The target is the serine/threonine-protein kinase BSK from Brassica, possibly just one domain of it: MNLCRRKNKSTDSFEEWMEEVKDIQEVRKHGDQAFLEQDFETAIHCYSQFIDSRRTVYPSVYARRSLCYLFCNQPDRALYDGMIAQEVFPDWPTAFYLQSVALYIQIKYDHLILLIL

The starting binder is an antibody Fv: VH: DVQLQESGPSLVKPSQTLSLTCSVTGDSITRRTWSWIRKFPGNRLEYMGYVTLLSYSGYNPSLKSRISITRDTSKNQYYLDLNSVTTEDTATYYCANLFGSYWGQGTLVTVSA VL: DIVLTQSPATLSVTPGNSVSLSCRASQSVGRWLHWYQQKSHESPRLLIKYASERVSGIPSRFRGRGRGTRFRLSINSVETEDFGMYFCQQLYEPPTTFGGGTKLEIK

Here is the predicted structure of the unmutated complex.
Amino acid sequence: MNLCRRKNKSTDSFEEWMEEVKDIQEVRKHGDQAFLEQDFETAIHCYSQFIDSRRTVYPSVYARRSLCYLFCNQPDRALYDGMIAQEVFPDWPTAFYLQSVALYIQIKYDHLILLIL
Amino acid sequence: DVQLQESGPSLVKPSQTLSLTCSVTGDSITRRTWSWIRKFPGNRLEYMGYVTLLSYSGYNPSLKSRISITRDTSKNQYYLDLNSVTTEDTATYYCANLFGSYWGQGTLVTVSA
Amino acid sequence: DIVLTQSPATLSVTPGNSVSLSCRASQSVGRWLHWYQQKSHESPRLLIKYASERVSGIPSRFRGRGRGTRFRLSINSVETEDFGMYFCQQLYEPPTTFGGGTKLEIK
């Protein structure tokens, strides 16, 4: 079952709504599995689909996607997800740590660019 | 009970640097991402950039060569410097947090000879 | 950059009637769409976050809906205090961008 893909169909019945909710939960599970297998590009895709489909903001999903972005060498996107997580749950240590790691990578890249010039 | 207040000159000459201060009360500046946003005549809003953890700043690419956003944690203030201004930089300038739940009152800055 | 297109540019309404304001994104922003109200000589006021979550203290006549590329802000039974500018903002990716606004005015 390809849970990261959504069909373009009407959802005006309770049965269709319940299937959509189950599909969304399965998207999260597939993201978590991809994360454990270190397939961070797939994990990003699945977590992004989960985020886009949910009415509730889940800071833990943003934290996982942030970490995936770090492993995929996208520290700017990782920083933004950390900033979002912080805005939703102020004082959450994980959000601060993820932002700090992203900034460390950003500073290192900027320093390296200056050395090459 | 977070409050933001912009301060700075209301008139700046072309080619000069526009410098504004946002004073924050009711929360530590170190605990949030803080932004500058401007509203042009004609009611168009533009997000200019932010300063966040470890005083790191991110900028709108359209402004990246001219803009600097910094903070001073001991004064609980953050700043906007916009270099080489033209009359097209005439706008009301606002400070706000990233998600826009707190805004300053805004300060009109006019750029004219 | 993600372009947000708001329509109509101006909406004239008699108090007591209901209105719906549109915001369309040039690419999907999921639910990362905020709505602001700005009255004359005031700062923007956050009404709706994450497409549909009403901010504490905002009257229930304001309702946000949508996800992806199409969003609407509804105001049921418009009151005289509701007239002013309305802006959408995407926070899906940097640079965050605003729509061009809809002016809600008395008919």

The site is mostly helical. It includes a stretch from Leu79 to Val88, a nearby surface around Phe96, Gln99 and Leu103, and a loop from Arg54 to Val57. Target residues carry no prefix, while H: and L: mark the antibody's heavy and light chains, each numbered sequentially. All structures and binding outcomes here are computed predictions, not measurements. Each round mutates the parent, the best design so far.

Problem. Round 1 combines H:Asn97→His, H:Leu98→Asn and L:Glu93→Asp. In CDR-H3, H:Asn97 hydrogen-bonds to Glu87 and H:Leu98 rests against Met83 and Glu87. In CDR-L3, L:Glu93 forms a salt bridge with Arg77. What happens to affinity?

Solution. Predicted affinity decreases sharply, and the parent stays. No reliable binding mode emerges, so we cannot tell which mutation is responsible.

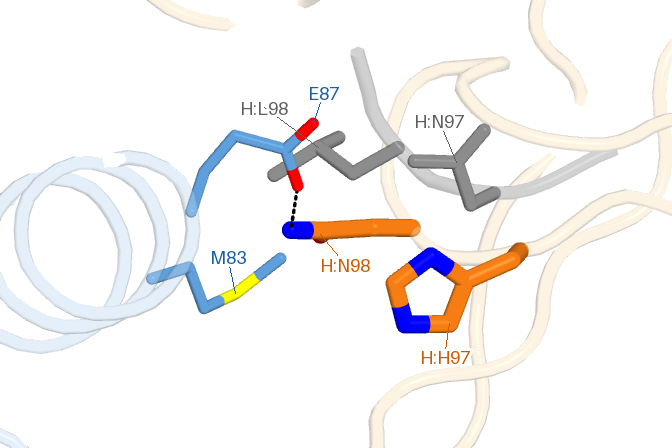
H:Leu98→Asn and H:Asn97→His beside Met83 and Glu87, with old side chains in gray, new ones in orange and target residues in blue. In every panel, a dashed line is a polar contact in that particular model; the description keeps to bonds found in a majority of the models.

Problem. Round 2 makes H:Thr33→Ile in CDR-H1, H:Leu53→Ile in CDR-H2 and L:Leu91→Gly in CDR-L3. H:Thr33 touches Met83, H:Leu53 lies against Phe96, Gln99 and Leu103, and the L:Leu91 backbone hydrogen-bonds to Tyr80. How does this set fare?

Solution. It is expected to enhance affinity, and all three mutations enter the parent. H:Ile33 contacts Met83, Gln86 and Glu87, with a backbone hydrogen bond to Glu87. H:Ile53 adds Ser100, and L:Gly91 keeps the bond to Tyr80. Broader packing may outweigh the loss of the H:Arg32 salt bridge to Glu87 and the H:Leu54 contact with Leu103.

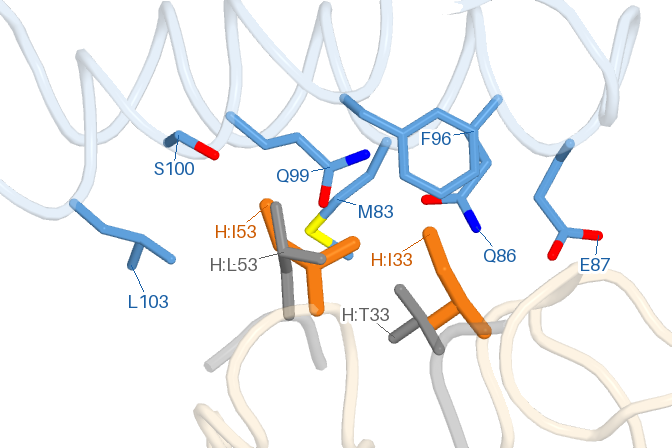
H:Leu53→Ile and H:Thr33→Ile among Met83, Gln86, Glu87, Phe96, Gln99, Ser100 and Leu103.

Problem. H:Leu98 sits against Met83 and Glu87, and L:Gly91 bonds to Tyr80 through its backbone. What do H:Leu98→Arg and L:Gly91→His do in round 3?

Solution. The pair is expected to hurt badly and is dropped. The antibody cannot be placed with confidence. Arginine might seem a partner for Glu87, but burying its charge beside Met83 could be costly, as could fitting histidine near Tyr80.

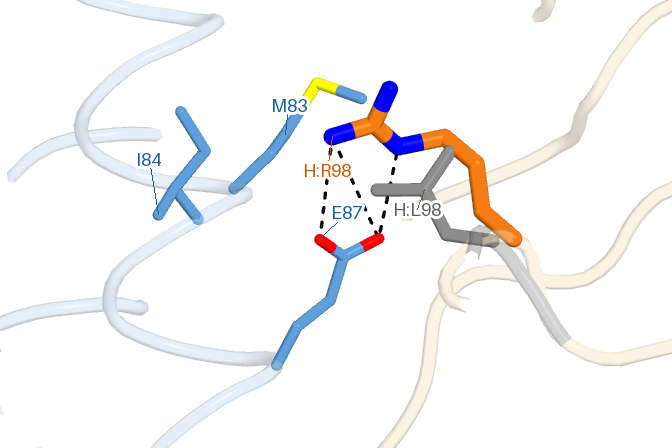
H:Leu98→Arg near Met83, Ile84 and Glu87.

Problem. Round 4 tries the reversal H:Ile33→Thr alone. The isoleucine touches Met83, Gln86 and Glu87, and its backbone bonds to Glu87. Which residue does this setting favor?

Solution. Threonine is expected to reduce affinity, so isoleucine stays. H:Thr33 only grazes Met83 and Glu87. The H:Arg32 salt bridge returns, but CDR-H2 contacts shift, with H:Ile53 losing Ser100 and Leu103. The larger nonpolar side chain probably seats the heavy chain better against the helix.

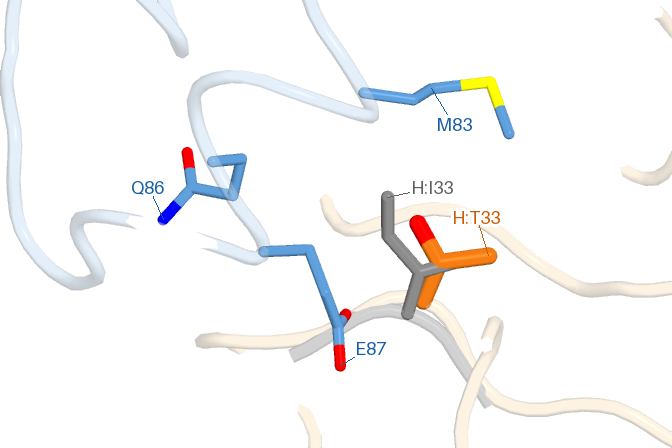
H:Ile33→Thr beside Met83, Gln86 and Glu87.

Problem. Round 5 brings H:Thr30→Phe and H:Arg31→Leu in CDR-H1, plus H:Phe99→Tyr in CDR-H3. H:Thr30 brushes Gln86 and Phe96, H:Arg31 has a salt bridge to Asp91 and a backbone hydrogen bond to Gln86, and H:Phe99 leans on Ile84. What would you expect?

Solution. Predicted affinity decreases greatly, and the parent is kept. There is no dependable complex to inspect. Leucine cannot pair with the charge of Asp91, which is one plausible cause, although either aromatic mutation could contribute.

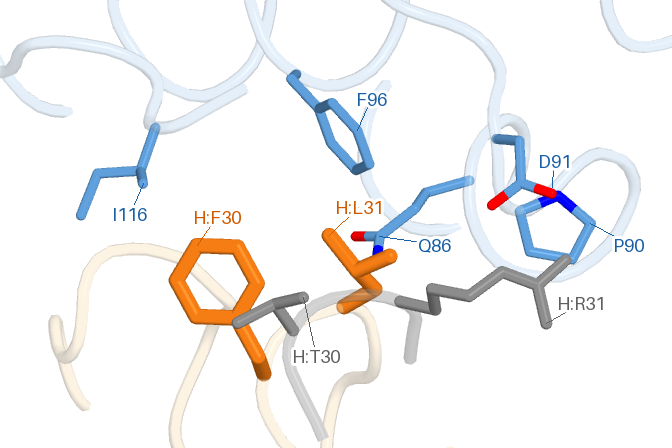
H:Arg31→Leu and H:Thr30→Phe with Gln86, Pro90, Asp91 and Phe96.

Problem. In CDR-L1, L:Trp32 spreads across Val57, Tyr62 and Ile84. How does L:Trp32→Leu fare in round 6?

Solution. It is expected to help, and it joins the parent. Leucine retains only the Tyr62 contact, while H:Leu54 regains Leu103 and H:Ile33 stops packing against Glu87. The contacts do not clearly explain the gain, though a smaller side chain may let the antibody settle differently.

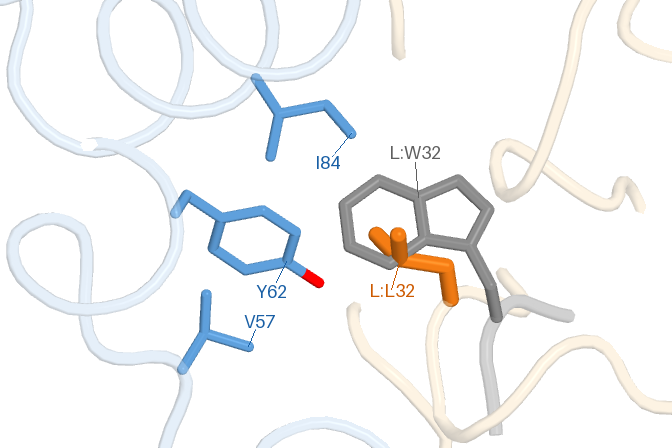
L:Trp32→Leu against Val57, Tyr62 and Ile84.

Problem. Round 7 makes a single mutation, H:Leu98→Pro, where CDR-H3 meets Met83 and Glu87. What follows?

Solution. Proline is expected to reduce affinity severely and is discarded. No convincing bound arrangement appears. Proline constrains the backbone and lacks both an amide hydrogen and leucine's reach, so it may distort the loop while uncovering Met83.

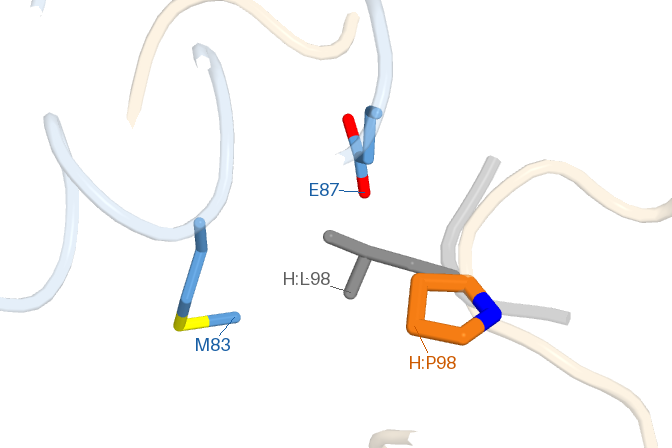
H:Leu98→Pro next to Met83 and Glu87.

Problem. Round 8 pairs H:Gly100→Ala in CDR-H3 with L:Glu53→Gln in CDR-L2. Neither original residue touches the target consistently. Does anything change?

Solution. Predicted affinity increases, and both mutations are carried forward. L:Gln53 hydrogen-bonds to the backbone of Arg55, plausibly because its amide can donate a hydrogen bond where glutamate cannot. H:Ala100 makes no lasting contact but might steady its loop, so the credit cannot be assigned.

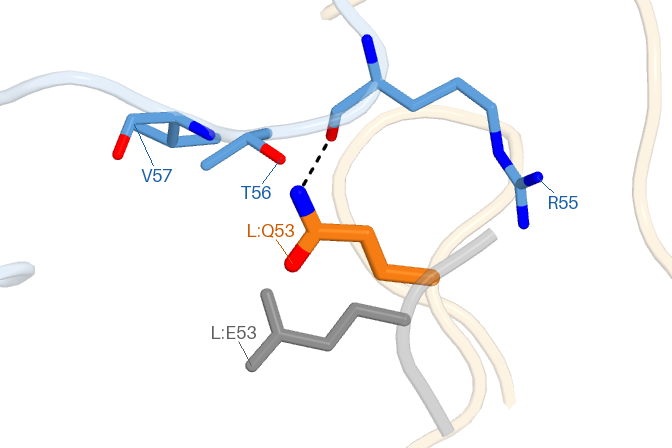
L:Glu53→Gln beside Arg55, Thr56 and Val57.

Problem. In CDR-H2, H:Tyr50 contacts Met83 and H:Leu54 contacts Leu103, while L:Gly30 in CDR-L1 just reaches Asp52. What comes of H:Tyr50→Lys, H:Leu54→Tyr and L:Gly30→Lys in round 9?

Solution. Together they are expected to hurt considerably, leaving the parent unchanged. The binding geometry is too uncertain to interpret. A charge beside Met83 or added bulk near Leu103 could each be at fault.

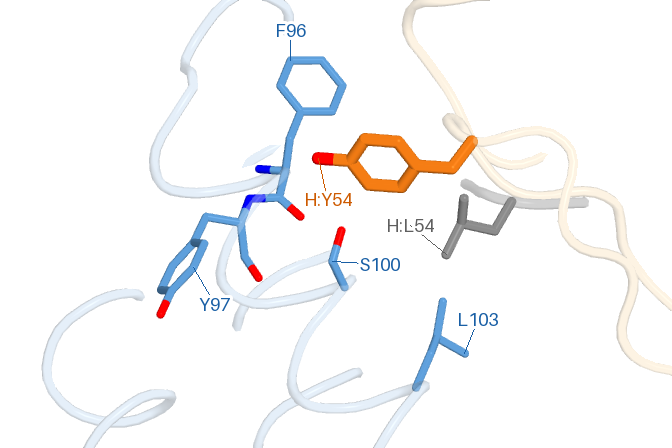
H:Leu54→Tyr near Phe96, Tyr97, Ser100 and Leu103.

Problem. Round 10 tries H:Ser101→Arg in CDR-H3, where serine lightly touches Glu87. What does a positive charge do here?

Solution. It is expected to reduce affinity, so serine remains. The arginine finds no stable partner on the target. Proximity to an acid does not guarantee a salt bridge, and the long side chain may add bulk for no return.

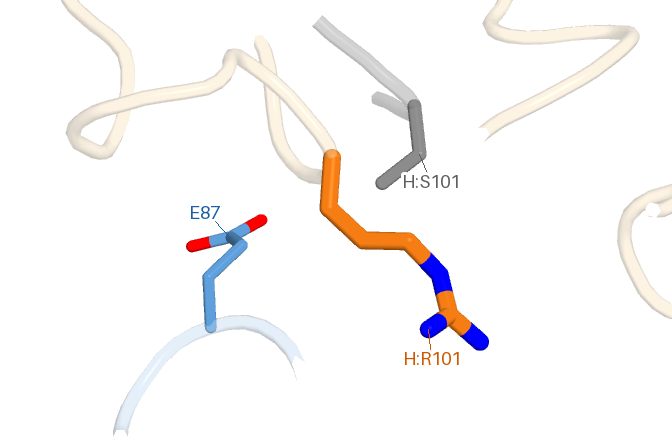
H:Ser101→Arg with Glu87.

Problem. In CDR-H2, H:Thr52 hydrogen-bonds to Gln99. What is the effect of H:Thr52→Ile in round 11?

Solution. The mutation is expected to enhance affinity, giving a new parent. H:Ile52 gives up the hydrogen bond and nestles against Leu79, Met83 and Leu103. Burying these nonpolar side chains is probably worth more than a polar bond that water can replace.

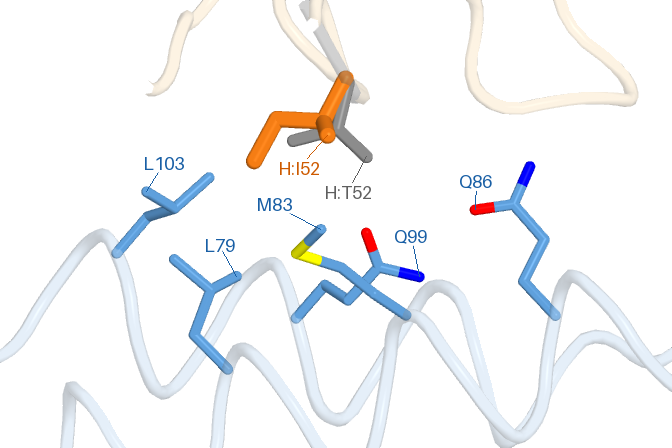
H:Thr52→Ile among Leu79, Met83, Gln86, Gln99 and Leu103.

Problem. Round 12 makes H:Arg32→Lys in CDR-H1, where arginine now skims Gln86 and Pro90. How do the two basic residues compare?

Solution. With lysine, predicted affinity decreases, and arginine is retained. H:Lys32 keeps only a faint contact with Gln86. Such marginal contacts leave the result largely unexplained.

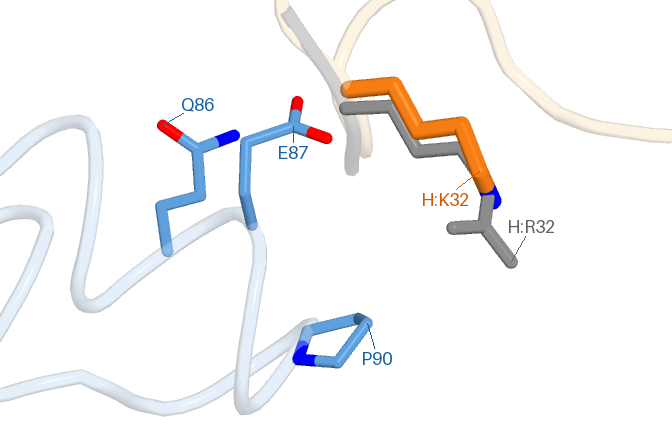
H:Arg32→Lys near Gln86, Glu87 and Pro90.

Problem. H:Ile53 lies against Phe96, Gln99, Ser100 and Leu103. What happens when round 13 shortens it with H:Ile53→Val?

Solution. Predicted affinity is about the same, and the parent stands. Valine keeps only Gln99 and L:Arg31 loses Asp52, but H:Leu54 picks up Ser100. That neighbor may partly compensate for the shorter side chain.

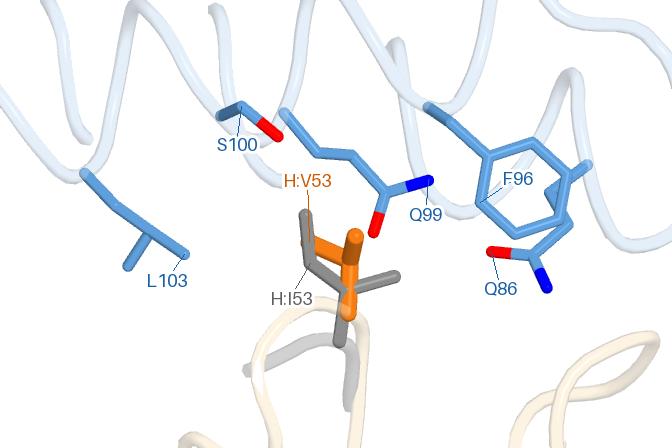
H:Ile53→Val with Gln86, Phe96, Gln99, Ser100 and Leu103.

Problem. Round 14 combines H:Leu98→Phe with L:Tyr92→Phe in CDR-L3. The leucine contacts Met83 and Glu87, and the tyrosine grazes Tyr80. How does the pair do?

Solution. It is expected to make little difference, and neither mutation is kept. H:Phe98 holds Met83 and Glu87 and adds Tyr80, which L:Phe92 still only brushes. At Asp52, the L:Arg31 contact disappears and L:Arg67 gains a hydrogen bond to the backbone. The heavy-chain position seems to tolerate a larger nonpolar group that preserves its packing.

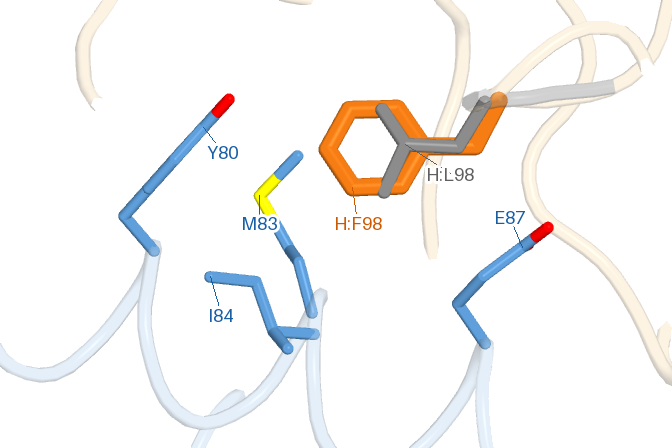
H:Leu98→Phe beside Tyr80, Met83, Ile84 and Glu87.

Problem. Round 15 makes H:Ile33→Thr, H:Ile52→Tyr and L:Leu32→Lys. H:Ile33 touches Met83 and Gln86, H:Ile52 meets Leu79, Met83 and Leu103, and L:Leu32 now only skims Tyr62 and Ile84. What is the net effect?

Solution. Predicted affinity decreases steeply, and the set is rejected. H:Thr33 loses Gln86, H:Tyr52 loses Met83, and L:Gly91 no longer bonds to Tyr80. New interactions include hydrogen bonds from L:Lys32 to the backbones of Ile51 and Arg54, and the H:Arg32 salt bridge to Glu87. These apparently cannot offset the losses.

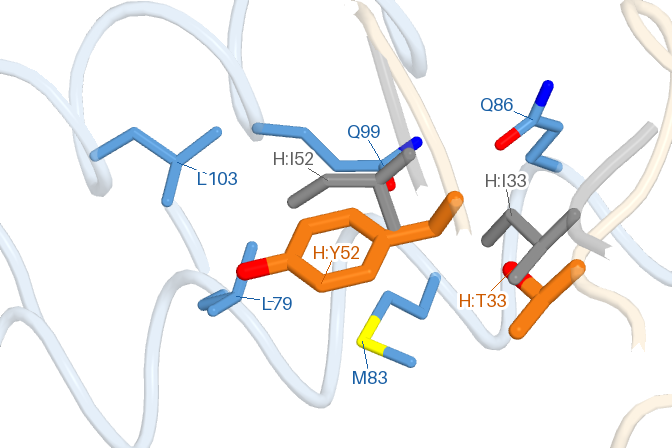
H:Ile52→Tyr and H:Ile33→Thr among Leu79, Met83, Gln86, Gln99 and Leu103.

Problem. Round 16 takes H:Ile52→Tyr alone, replacing the isoleucine that contacts Leu79, Met83 and Leu103. What does it do by itself?

Solution. It is expected to reduce affinity greatly, so the parent keeps isoleucine. Tyrosine touches Leu79 and Met83 but loses Leu103. Both tyrosine variants miss part of this cluster, suggesting that a flat ring with a polar tip fits less well than a compact branched chain.

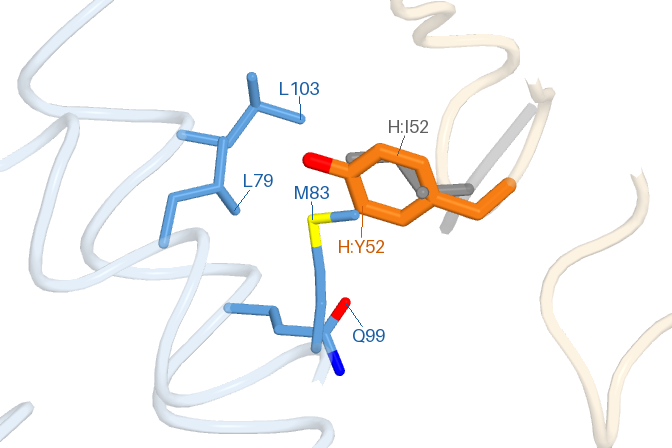
H:Ile52→Tyr with Leu79, Met83, Gln99 and Leu103.

The best design overall is the parent from round 11: VH: DVQLQESGPSLVKPSQTLSLTCSVTGDSITRRIWSWIRKFPGNRLEYMGYVIILSYSGYNPSLKSRISITRDTSKNQYYLDLNSVTTEDTATYYCANLFASYWGQGTLVTVSA VL: DIVLTQSPATLSVTPGNSVSLSCRASQSVGRLLHWYQQKSHESPRLLIKYASQRVSGIPSRFRGRGRGTRFRLSINSVETEDFGMYFCQQGYEPPTTFGGGTKLEIK

It carries H:Thr33→Ile, H:Thr52→Ile, H:Leu53→Ile, H:Gly100→Ala, L:Trp32→Leu, L:Glu53→Gln and L:Leu91→Gly. Its predicted affinity is far higher than that of the starting binder, and its interface is modelled with confidence.

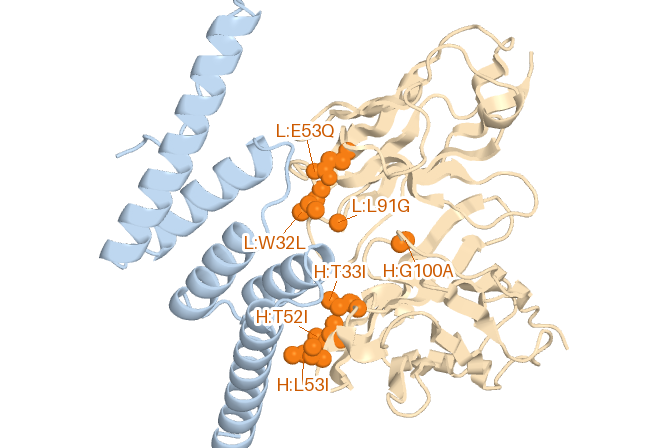
The whole final complex, with the target in pale blue, the binder in pale orange and side chains that differ from the start as orange spheres.

What, then, does this target want? The predictions favor branched nonpolar side chains around Met83: H:Ile33 against Met83 and Gln86, H:Ile52 against Leu79, Met83 and Leu103, and H:Leu98 against Met83 and Glu87, where phenylalanine also appears acceptable. H:Tyr50, H:Tyr56, H:Phe99 and H:Ile53 extend this surface, and valine can stand in for the last. On the light chain, L:Leu32 is preferred to tryptophan.

Around that core, the favored design keeps polar links from H:Arg31 to Asp91, H:Asn97 to Glu87, L:Gln53 to the Arg55 backbone, and the L:Gly91 backbone to Tyr80, although none is tested alone.

The predictions argue against replacing H:Ile52 with tyrosine, H:Leu98 with proline, H:Ile33 with threonine, H:Arg32 with lysine or H:Ser101 with arginine. Polar or charged replacements for H:Leu98 and H:Tyr50 also look risky, though they appear only alongside other mutations. Overall, the predictions favor a snug hydrophobic fit around Met83 over extra bulk or an added salt bridge.